A proline sits in one loop of this Bacteroidales acyltransferase, just past a lysine, an aspartate and an isoleucine, putting a rigid, nonpolar ring close to charges of both signs. This enzyme was the target for a nanobody, altered trial by trial by a script. Nothing was made or tested at the bench, so every structure and binding effect here is a prediction.

The target sequence: MKGNGNAWSTLFQKIYFMTLPSSGQRTKYIVKHANLFKHIGKGLFWQPRSFPSDPEFISIGDNVYIASGVEFINHDIIPHMLKKKYHTDDFAISRGCIEIDNNVMIGAKTIVLPDVKIGRNVIIGAGSVVVKDIPDNCVAAGVPCRVVGDFNLLVDKYKKRRN

The starting nanobody: QVQLQESGGGLVQPGGSLRLSCAASGSVSEILVMGWYRQTPGNQRELVATIFDDGTTQYADSLKGRFTISRENAENTVYLQMNSLKPEDTAIYYCKYVIYENSRRIKEYWGQGTQVTVSS

Backbone model:
Amino acid sequence: MKGNGNAWSTLFQKIYFMTLPSSGQRTKYIVKHANLFKHIGKGLFWQPRSFPSDPEFISIGDNVYIASGVEFINHDIIPHMLKKKYHTDDFAISRGCIEIDNNVMIGAKTIVLPDVKIGRNVIIGAGSVVVKDIPDNCVAAGVPCRVVGDFNLLVDKYKKRRN
Amino acid sequence: QVQLQESGGGLVQPGGSLRLSCAASGSVSEILVMGWYRQTPGNQRELVATIFDDGTTQYADSLKGRFTISRENAENTVYLQMNSLKPEDTAIYYCKYVIYENSRRIKEYWGQGTQVTVSS
């Protein structure tokens, strides 16, 4: 972590971002600050009102739609509790990367845990908790998130829904 | 490391049946998905059928009713029963396994393919 100035500027950034009224404005802000992320591809759509705490550990590919209330968690606070309980600094804080490949839709209020890779052509159902990698070309949902369908078969279904 | 062994292909007359099998060996851990794909010359592999870890199955619409995917849990083996075969089912059939390795990382494995030929 950088010095006190960075902690203060990070808090200001989170507050400012939360005040942006539309997903279009929030998307523009994320894209403008893509250098803070490990990677941001083309065609991002970002609906969440929270700015990530650890953007340098988040990689997002092309054509990714992140619905409202999605949270990315790159580290935990269990070591802080253990340090206090055992009066020692023997418990290290660790961070894990989150990687999202191309053509991914992440449904509303999904939580993505650290050290997770979401493959290409994936739809994550709303309210999911993604705890492990998600393979390419699938539909996944649940707590914990699991594969529940095939992406291409879903596409065929939507083609048959034509008005 | 995981190795896939496909068997059961061959030459069959229209209206006939074949049963393909694909056995996984080696360091097989948590299997997420098993499936069958097929490929004709000049085209991409297309999904035929998929079976998930909870036993749920999905099929390509054009093949529903003629093909059945099933698994043998004890032997890490997936099967494709193909009935009422037509000349347009002629293709190389590939099995695919999607496995968690080291409890979190995804690895995909493909078989070498088995030829199915339907002709009179």

Residues are numbered sequentially along each chain, with no antibody numbering scheme. The starting nanobody, which could not be placed reliably on the target, served as the current lead until a variant outperformed it.

Trial 1 made the substitution Gln58Asp in the nanobody's CDR2, and predicted binding was worse than that of the current lead. A neutral amide became a shorter, negative side chain, but neither version had a dependable pose to explain the result.

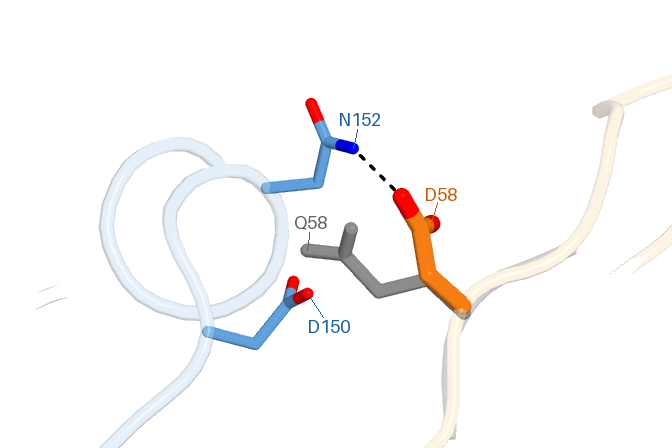
Gln58Asp near target Asp150 and Asn152, with the old binder laid onto the new pose, the old side chain gray, the new one orange and target residues blue. Dashes in these pictures mark polar contacts in a single prediction; the text goes by what most predictions agree on, which may be fewer bonds.

With Tyr59Trp applied next door in trial 2, modelled binding was reduced. The ring grew and lost its hydroxyl, and the nanobody's placement stayed uncertain.

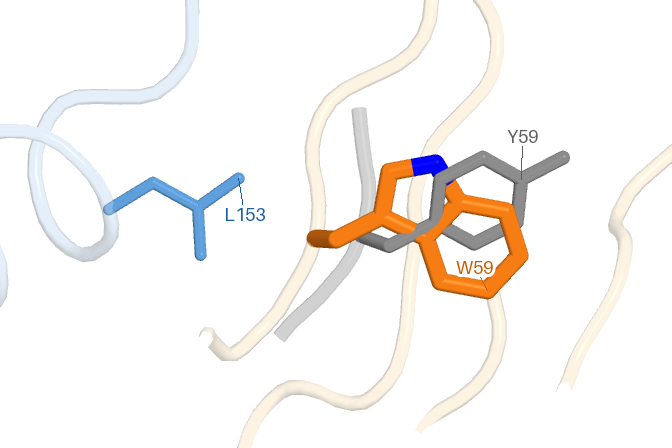
Tyr59Trp with target Leu153.

Trial 3 changed CDR3 by Tyr100Lys, Arg104Val and Arg105Lys, and the predicted effect was impaired binding. An aromatic ring and both guanidinium groups went at once, with no trustworthy contacts to show which mattered.

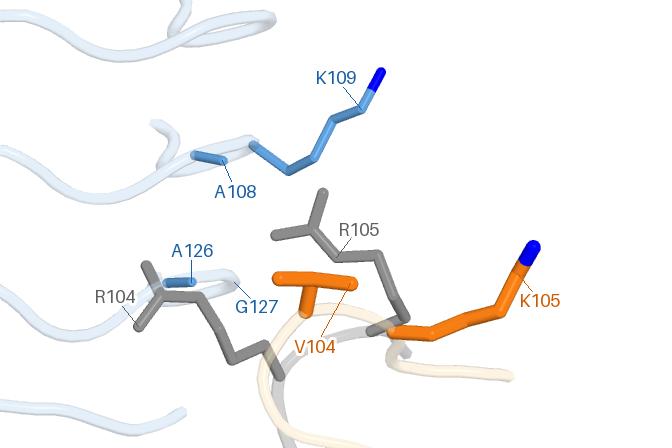
Arg104Val and Arg105Lys near target Ala108, Lys109, Ala126 and Gly127, with the old binder laid onto the new pose.

After Arg105Ser, Ile106Tyr and Glu108Gln in trial 4, computed binding fell below the current lead's. This CDR3 had fewer charges and an extra ring, yet its position remained unresolved.

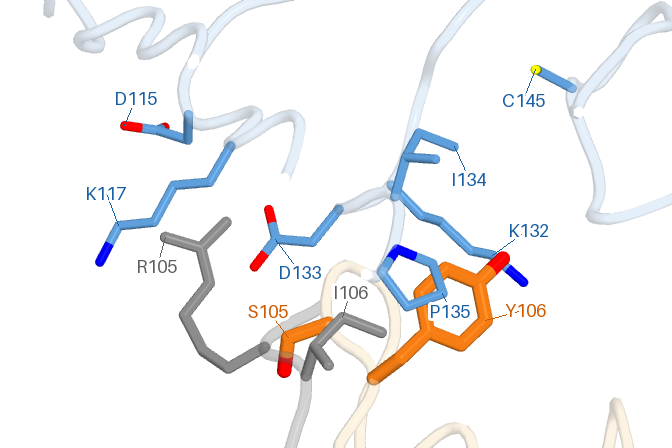
Ile106Tyr and Arg105Ser with target Asp115, Lys117, Lys132 to Pro135 and Cys145.

With Arg105Val alone in trial 5, binding was expected to weaken. Losing the long, positive side chain was apparently costly, though there was no reliable complex to say why.

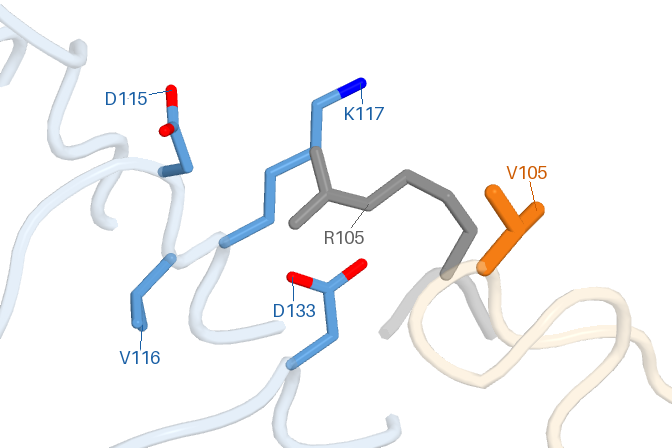
Arg105Val with target Asp115, Val116, Lys117 and Asp133.

Trial 6 introduced Ile106Gln, and the forecast was poorer binding. A branched hydrocarbon became a polar amide, and the pose was still in doubt.

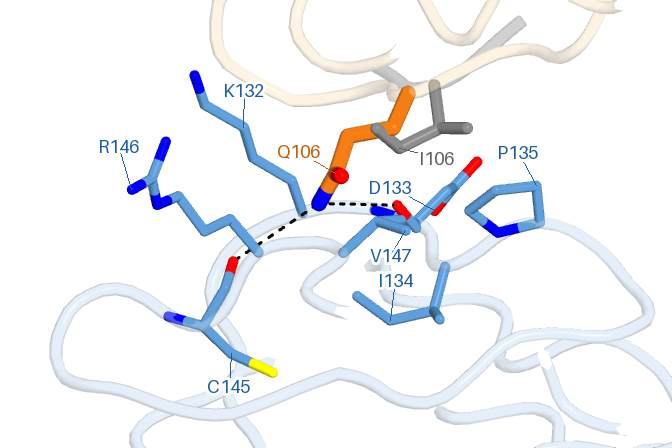
Ile106Gln near target Lys132 to Pro135 and Cys145 to Val147, with the old binder laid onto the new pose.

After Glu101Ile and Ile106Val in trial 7, predicted binding was far better, and this variant became the current lead. The nanobody now had a credible pose, with its Val106 resting against target Asp133 and Pro135, while its Ile101 held no lasting contact. A compact nonpolar side chain may suit the proline, and removing a negative charge may help near an aspartate-rich surface, but the two substitutions could not be credited separately.

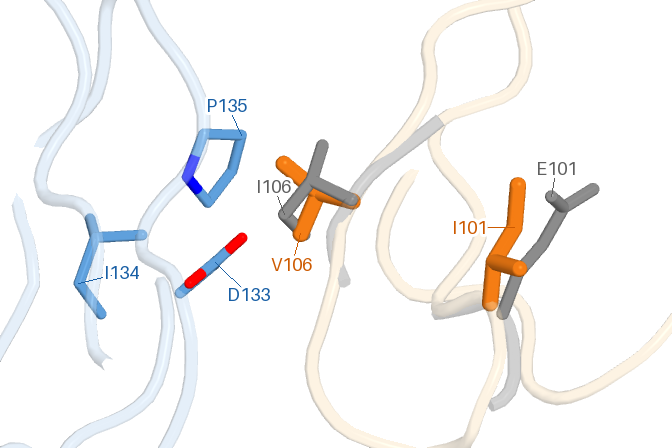
Ile106Val and Glu101Ile with target Asp133, Ile134 and Pro135.

With Leu32Ile in CDR1 in trial 8, modelled binding was enhanced, and the substitution was kept. The leucine had leaned on target Pro135, whereas the isoleucine lay against Val147, a target strand residue that the nanobody's Val33 stopped touching. Moving the branch closer to the backbone perhaps gave a better fit on this nonpolar patch.

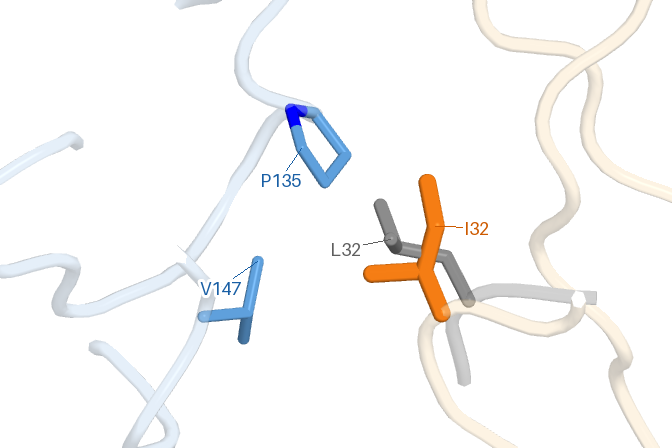
Leu32Ile with target Pro135 and Val147.

Trial 9 combined Asp54Met in CDR2 with Val98Asn and Tyr100Gly in CDR3, and predicted binding was severely impaired. In the current lead, Asp54 formed a salt bridge with target Arg146, Val98 touched Pro135, and Tyr100 lay against Lys132 while hydrogen bonding to the backbone of Asp133. Charge, nonpolar contact and ring were all altered together, and the model could no longer place the nanobody with confidence.

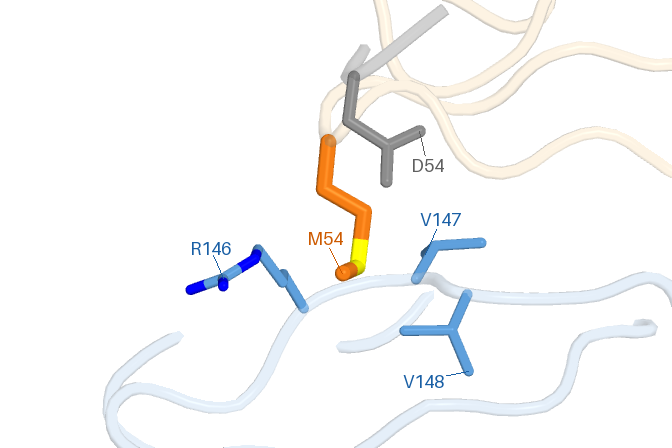
Asp54Met with target Arg146, Val147 and Val148.

After Ser103Gly in CDR3 in trial 10, computed binding was on par with the current lead, which stayed in place. The hydrogen bond to target Lys132 came from this residue's backbone, so glycine could make it just as serine had.

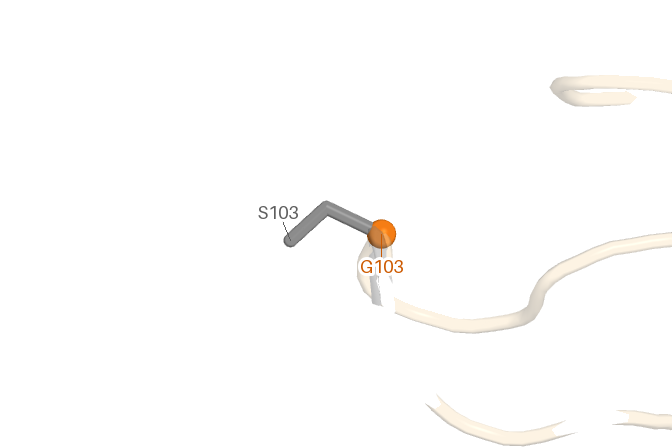
Ser103Gly, with no target residue close enough to be drawn.

With Asp53Ala in CDR2 in trial 11, binding was expected to hold roughly steady, and the current lead was unchanged. The aspartate's salt bridge to target Arg146 disappeared, as did the one from neighbouring Asp54, and the alanine found no regular partner. These ion pairs seemed to add little, as often happens when water competes for the charges.

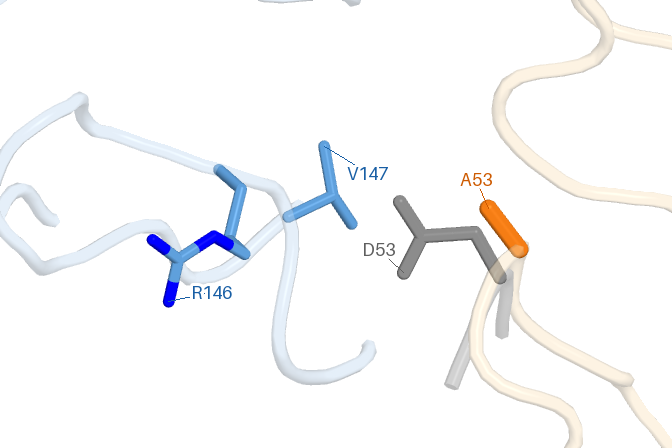
Asp53Ala with target Arg146 and Val147.

Trial 12 made the CDR3 substitution Arg104Thr, and the prediction was weaker binding. The arginine had lain against target Asp115, formed a salt bridge with it, and hydrogen bonded to the backbones of Pro114 and Val131. Threonine kept only the backbone-to-backbone bond with Asp133, presumably because it lacked the reach and the guanidinium needed for the rest.

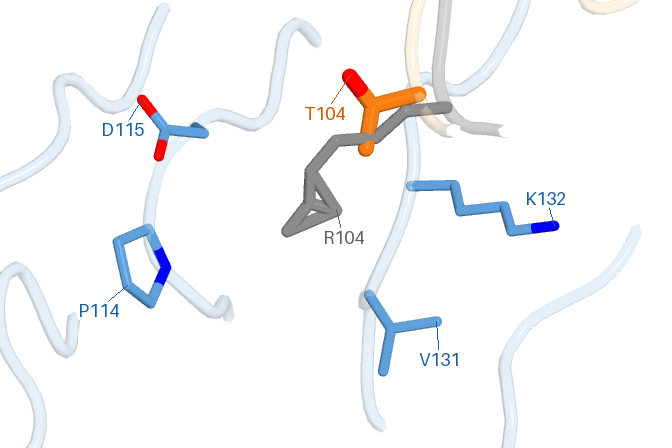
Arg104Thr with target Pro114, Asp115, Val131 and Lys132.

After Met34Val in CDR1 in trial 13, predicted binding surpassed the current lead's, and the valine was carried forward. Neither side chain touched the target consistently. Elsewhere, the nanobody's Ile32 gained contact with target Pro135 and its Ser103 lost the hydrogen bond to Lys132, suggesting an indirect effect on how the loops sat.

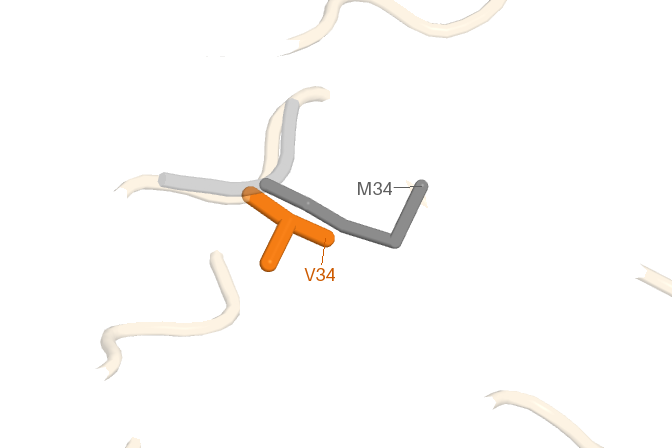
Met34Val, with no target residue close enough to be drawn.

With Tyr100Ser in trial 14, modelled binding dropped sharply. Serine kept a hydroxyl but reproduced neither the tyrosine's contact with target Lys132 nor its hydrogen bond to the Asp133 backbone, and the nanobody's Ile32 slipped off Pro135. The ring probably served both as a packing surface and as a spacer for its hydroxyl.

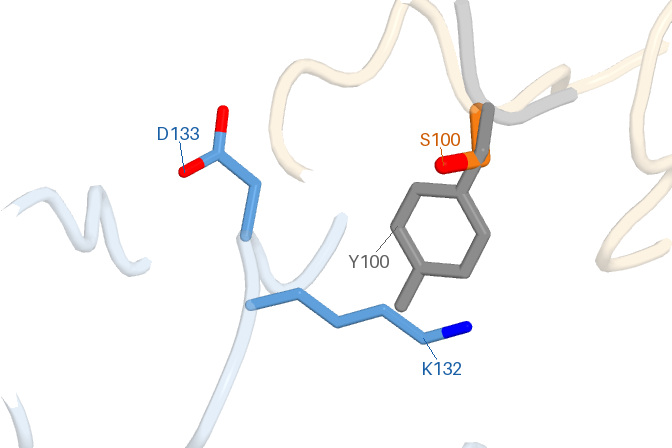
Tyr100Ser with target Lys132 and Asp133.

Trial 15 paired Gln58Leu with Val106Tyr, and computed binding suffered. Gln58 had touched target Gly149 and Leu153 and hydrogen bonded to the backbone of Asp150, while leucine retained only the Leu153 contact. Tyr106 added target Ile134 to the valine's partners, but the nanobody's Asp61 lost its packing against Lys160, and its Arg104 lost backbone partners at Pro114 and Asp115. Either the missing amide or the added bulk could have been responsible.

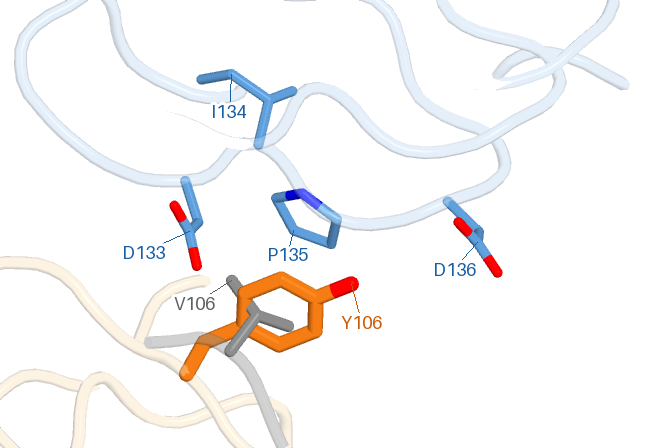
Val106Tyr with target Asp133, Ile134, Pro135 and Asp136.

After Val33Phe, Phe52Leu and Ser103Gly in trial 16, predicted binding improved, and all three entered the current lead. Phe33 reached target Pro135, where the valine had no stable contact, and aromatic rings often stack well on proline. In CDR2, Leu52 kept target Val147 and Val148 but let go of Gly149. Position 103 only grazed Lys132 before and after, while the backbone of Val106 gained a hydrogen bond to Asp133. Since Ser103Gly had been neutral earlier, the benefit more likely came from one or both of the others.

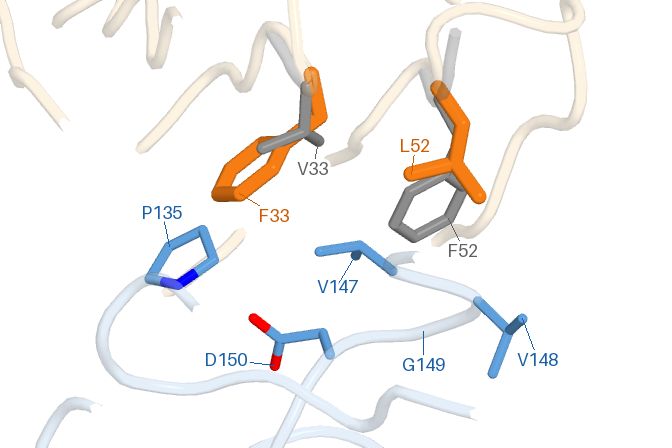
Phe52Leu and Val33Phe with target Pro135 and Val147 to Asp150.

With Tyr100Asp in trial 17, binding was expected to be greatly reduced. The aspartate formed a salt bridge with target Lys132 but gave up the tyrosine's packing and its bond to the Asp133 backbone. The nanobody's Glu30 lost its own bridge to that lysine, and Ile32 left Pro135. One ion pair apparently just replaced another, and separating the nanobody's Arg105 from the similarly charged target Lys117 did not compensate.

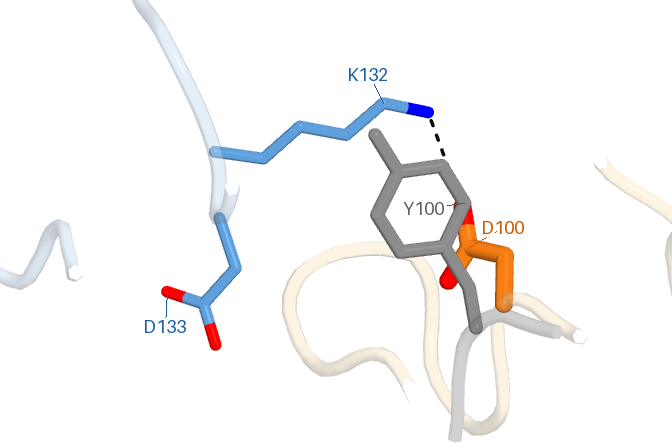
Tyr100Asp with target Lys132 and Asp133.

Trial 18 brought Phe33Trp and Tyr100Gln, and the modelled result was weaker binding. The tryptophan left target Pro135 and merely brushed Asp136 and Asn137, perhaps being too large for the spot. Glutamine still lay against Lys132 but lacked the hydrogen bond to Asp133. Arg105 again moved away from target Lys117, and the blame could not be assigned to either substitution alone.

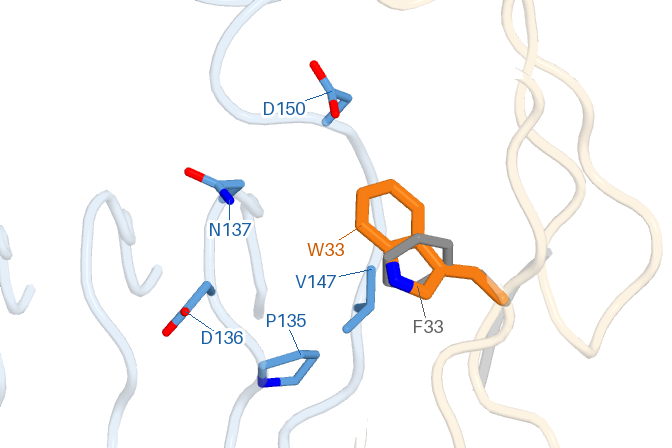
Phe33Trp with target Pro135, Asp136, Asn137, Val147 and Asp150.

The best design overall was the one from trial 16, carrying Leu32Ile, Val33Phe, Met34Val, Phe52Leu, Glu101Ile, Ser103Gly and Ile106Val. It had a confidently modelled interface and far better predicted binding than the start.

The final nanobody: QVQLQESGGGLVQPGGSLRLSCAASGSVSEIIFVGWYRQTPGNQRELVATILDDGTTQYADSLKGRFTISRENAENTVYLQMNSLKPEDTAIYYCKYVIYINGRRVKEYWGQGTQVTVSS

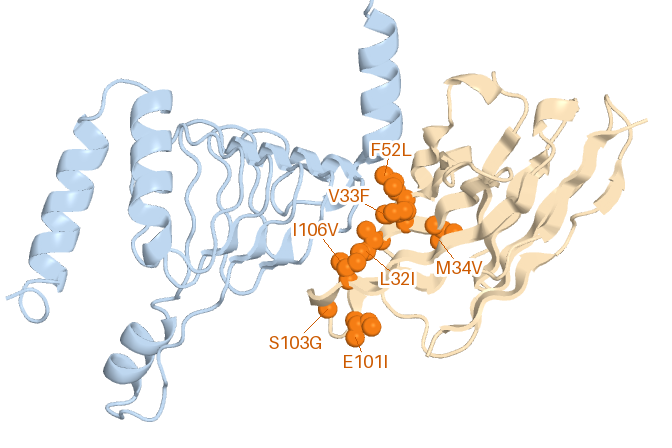
The whole final complex, with the target pale blue, the binder pale orange and the side chains that differ from the start as orange spheres.

The predictions favored a binder that surrounded target Pro135 with nonpolar side chains, here Ile32, Phe33, Val98 and Val106, and covered the Val147 and Val148 strand with Ile32 and Leu52. They favored tyrosine at binder position 100, for packing against target Lys132 while reaching the Asp133 backbone, and arginine at 104, for Asp115 and the nearby backbone. The binder's Arg105 paired with target Asp115 and Asp133, and its Gln58 bonded to the Asp150 backbone. Framework residues extended the interface, with Leu47 on target Asp150 and Leu153 and Asp61 on Lys160, though neither was varied.

Salt bridges to target Arg146 and the side chain at binder position 103 looked dispensable. The predictions argued most strongly against small or acidic residues at 100, and also against shortening Arg104 or Arg105. Tryptophan at 33 and tyrosine at 106 deserved caution too, although both were tried only alongside other substitutions.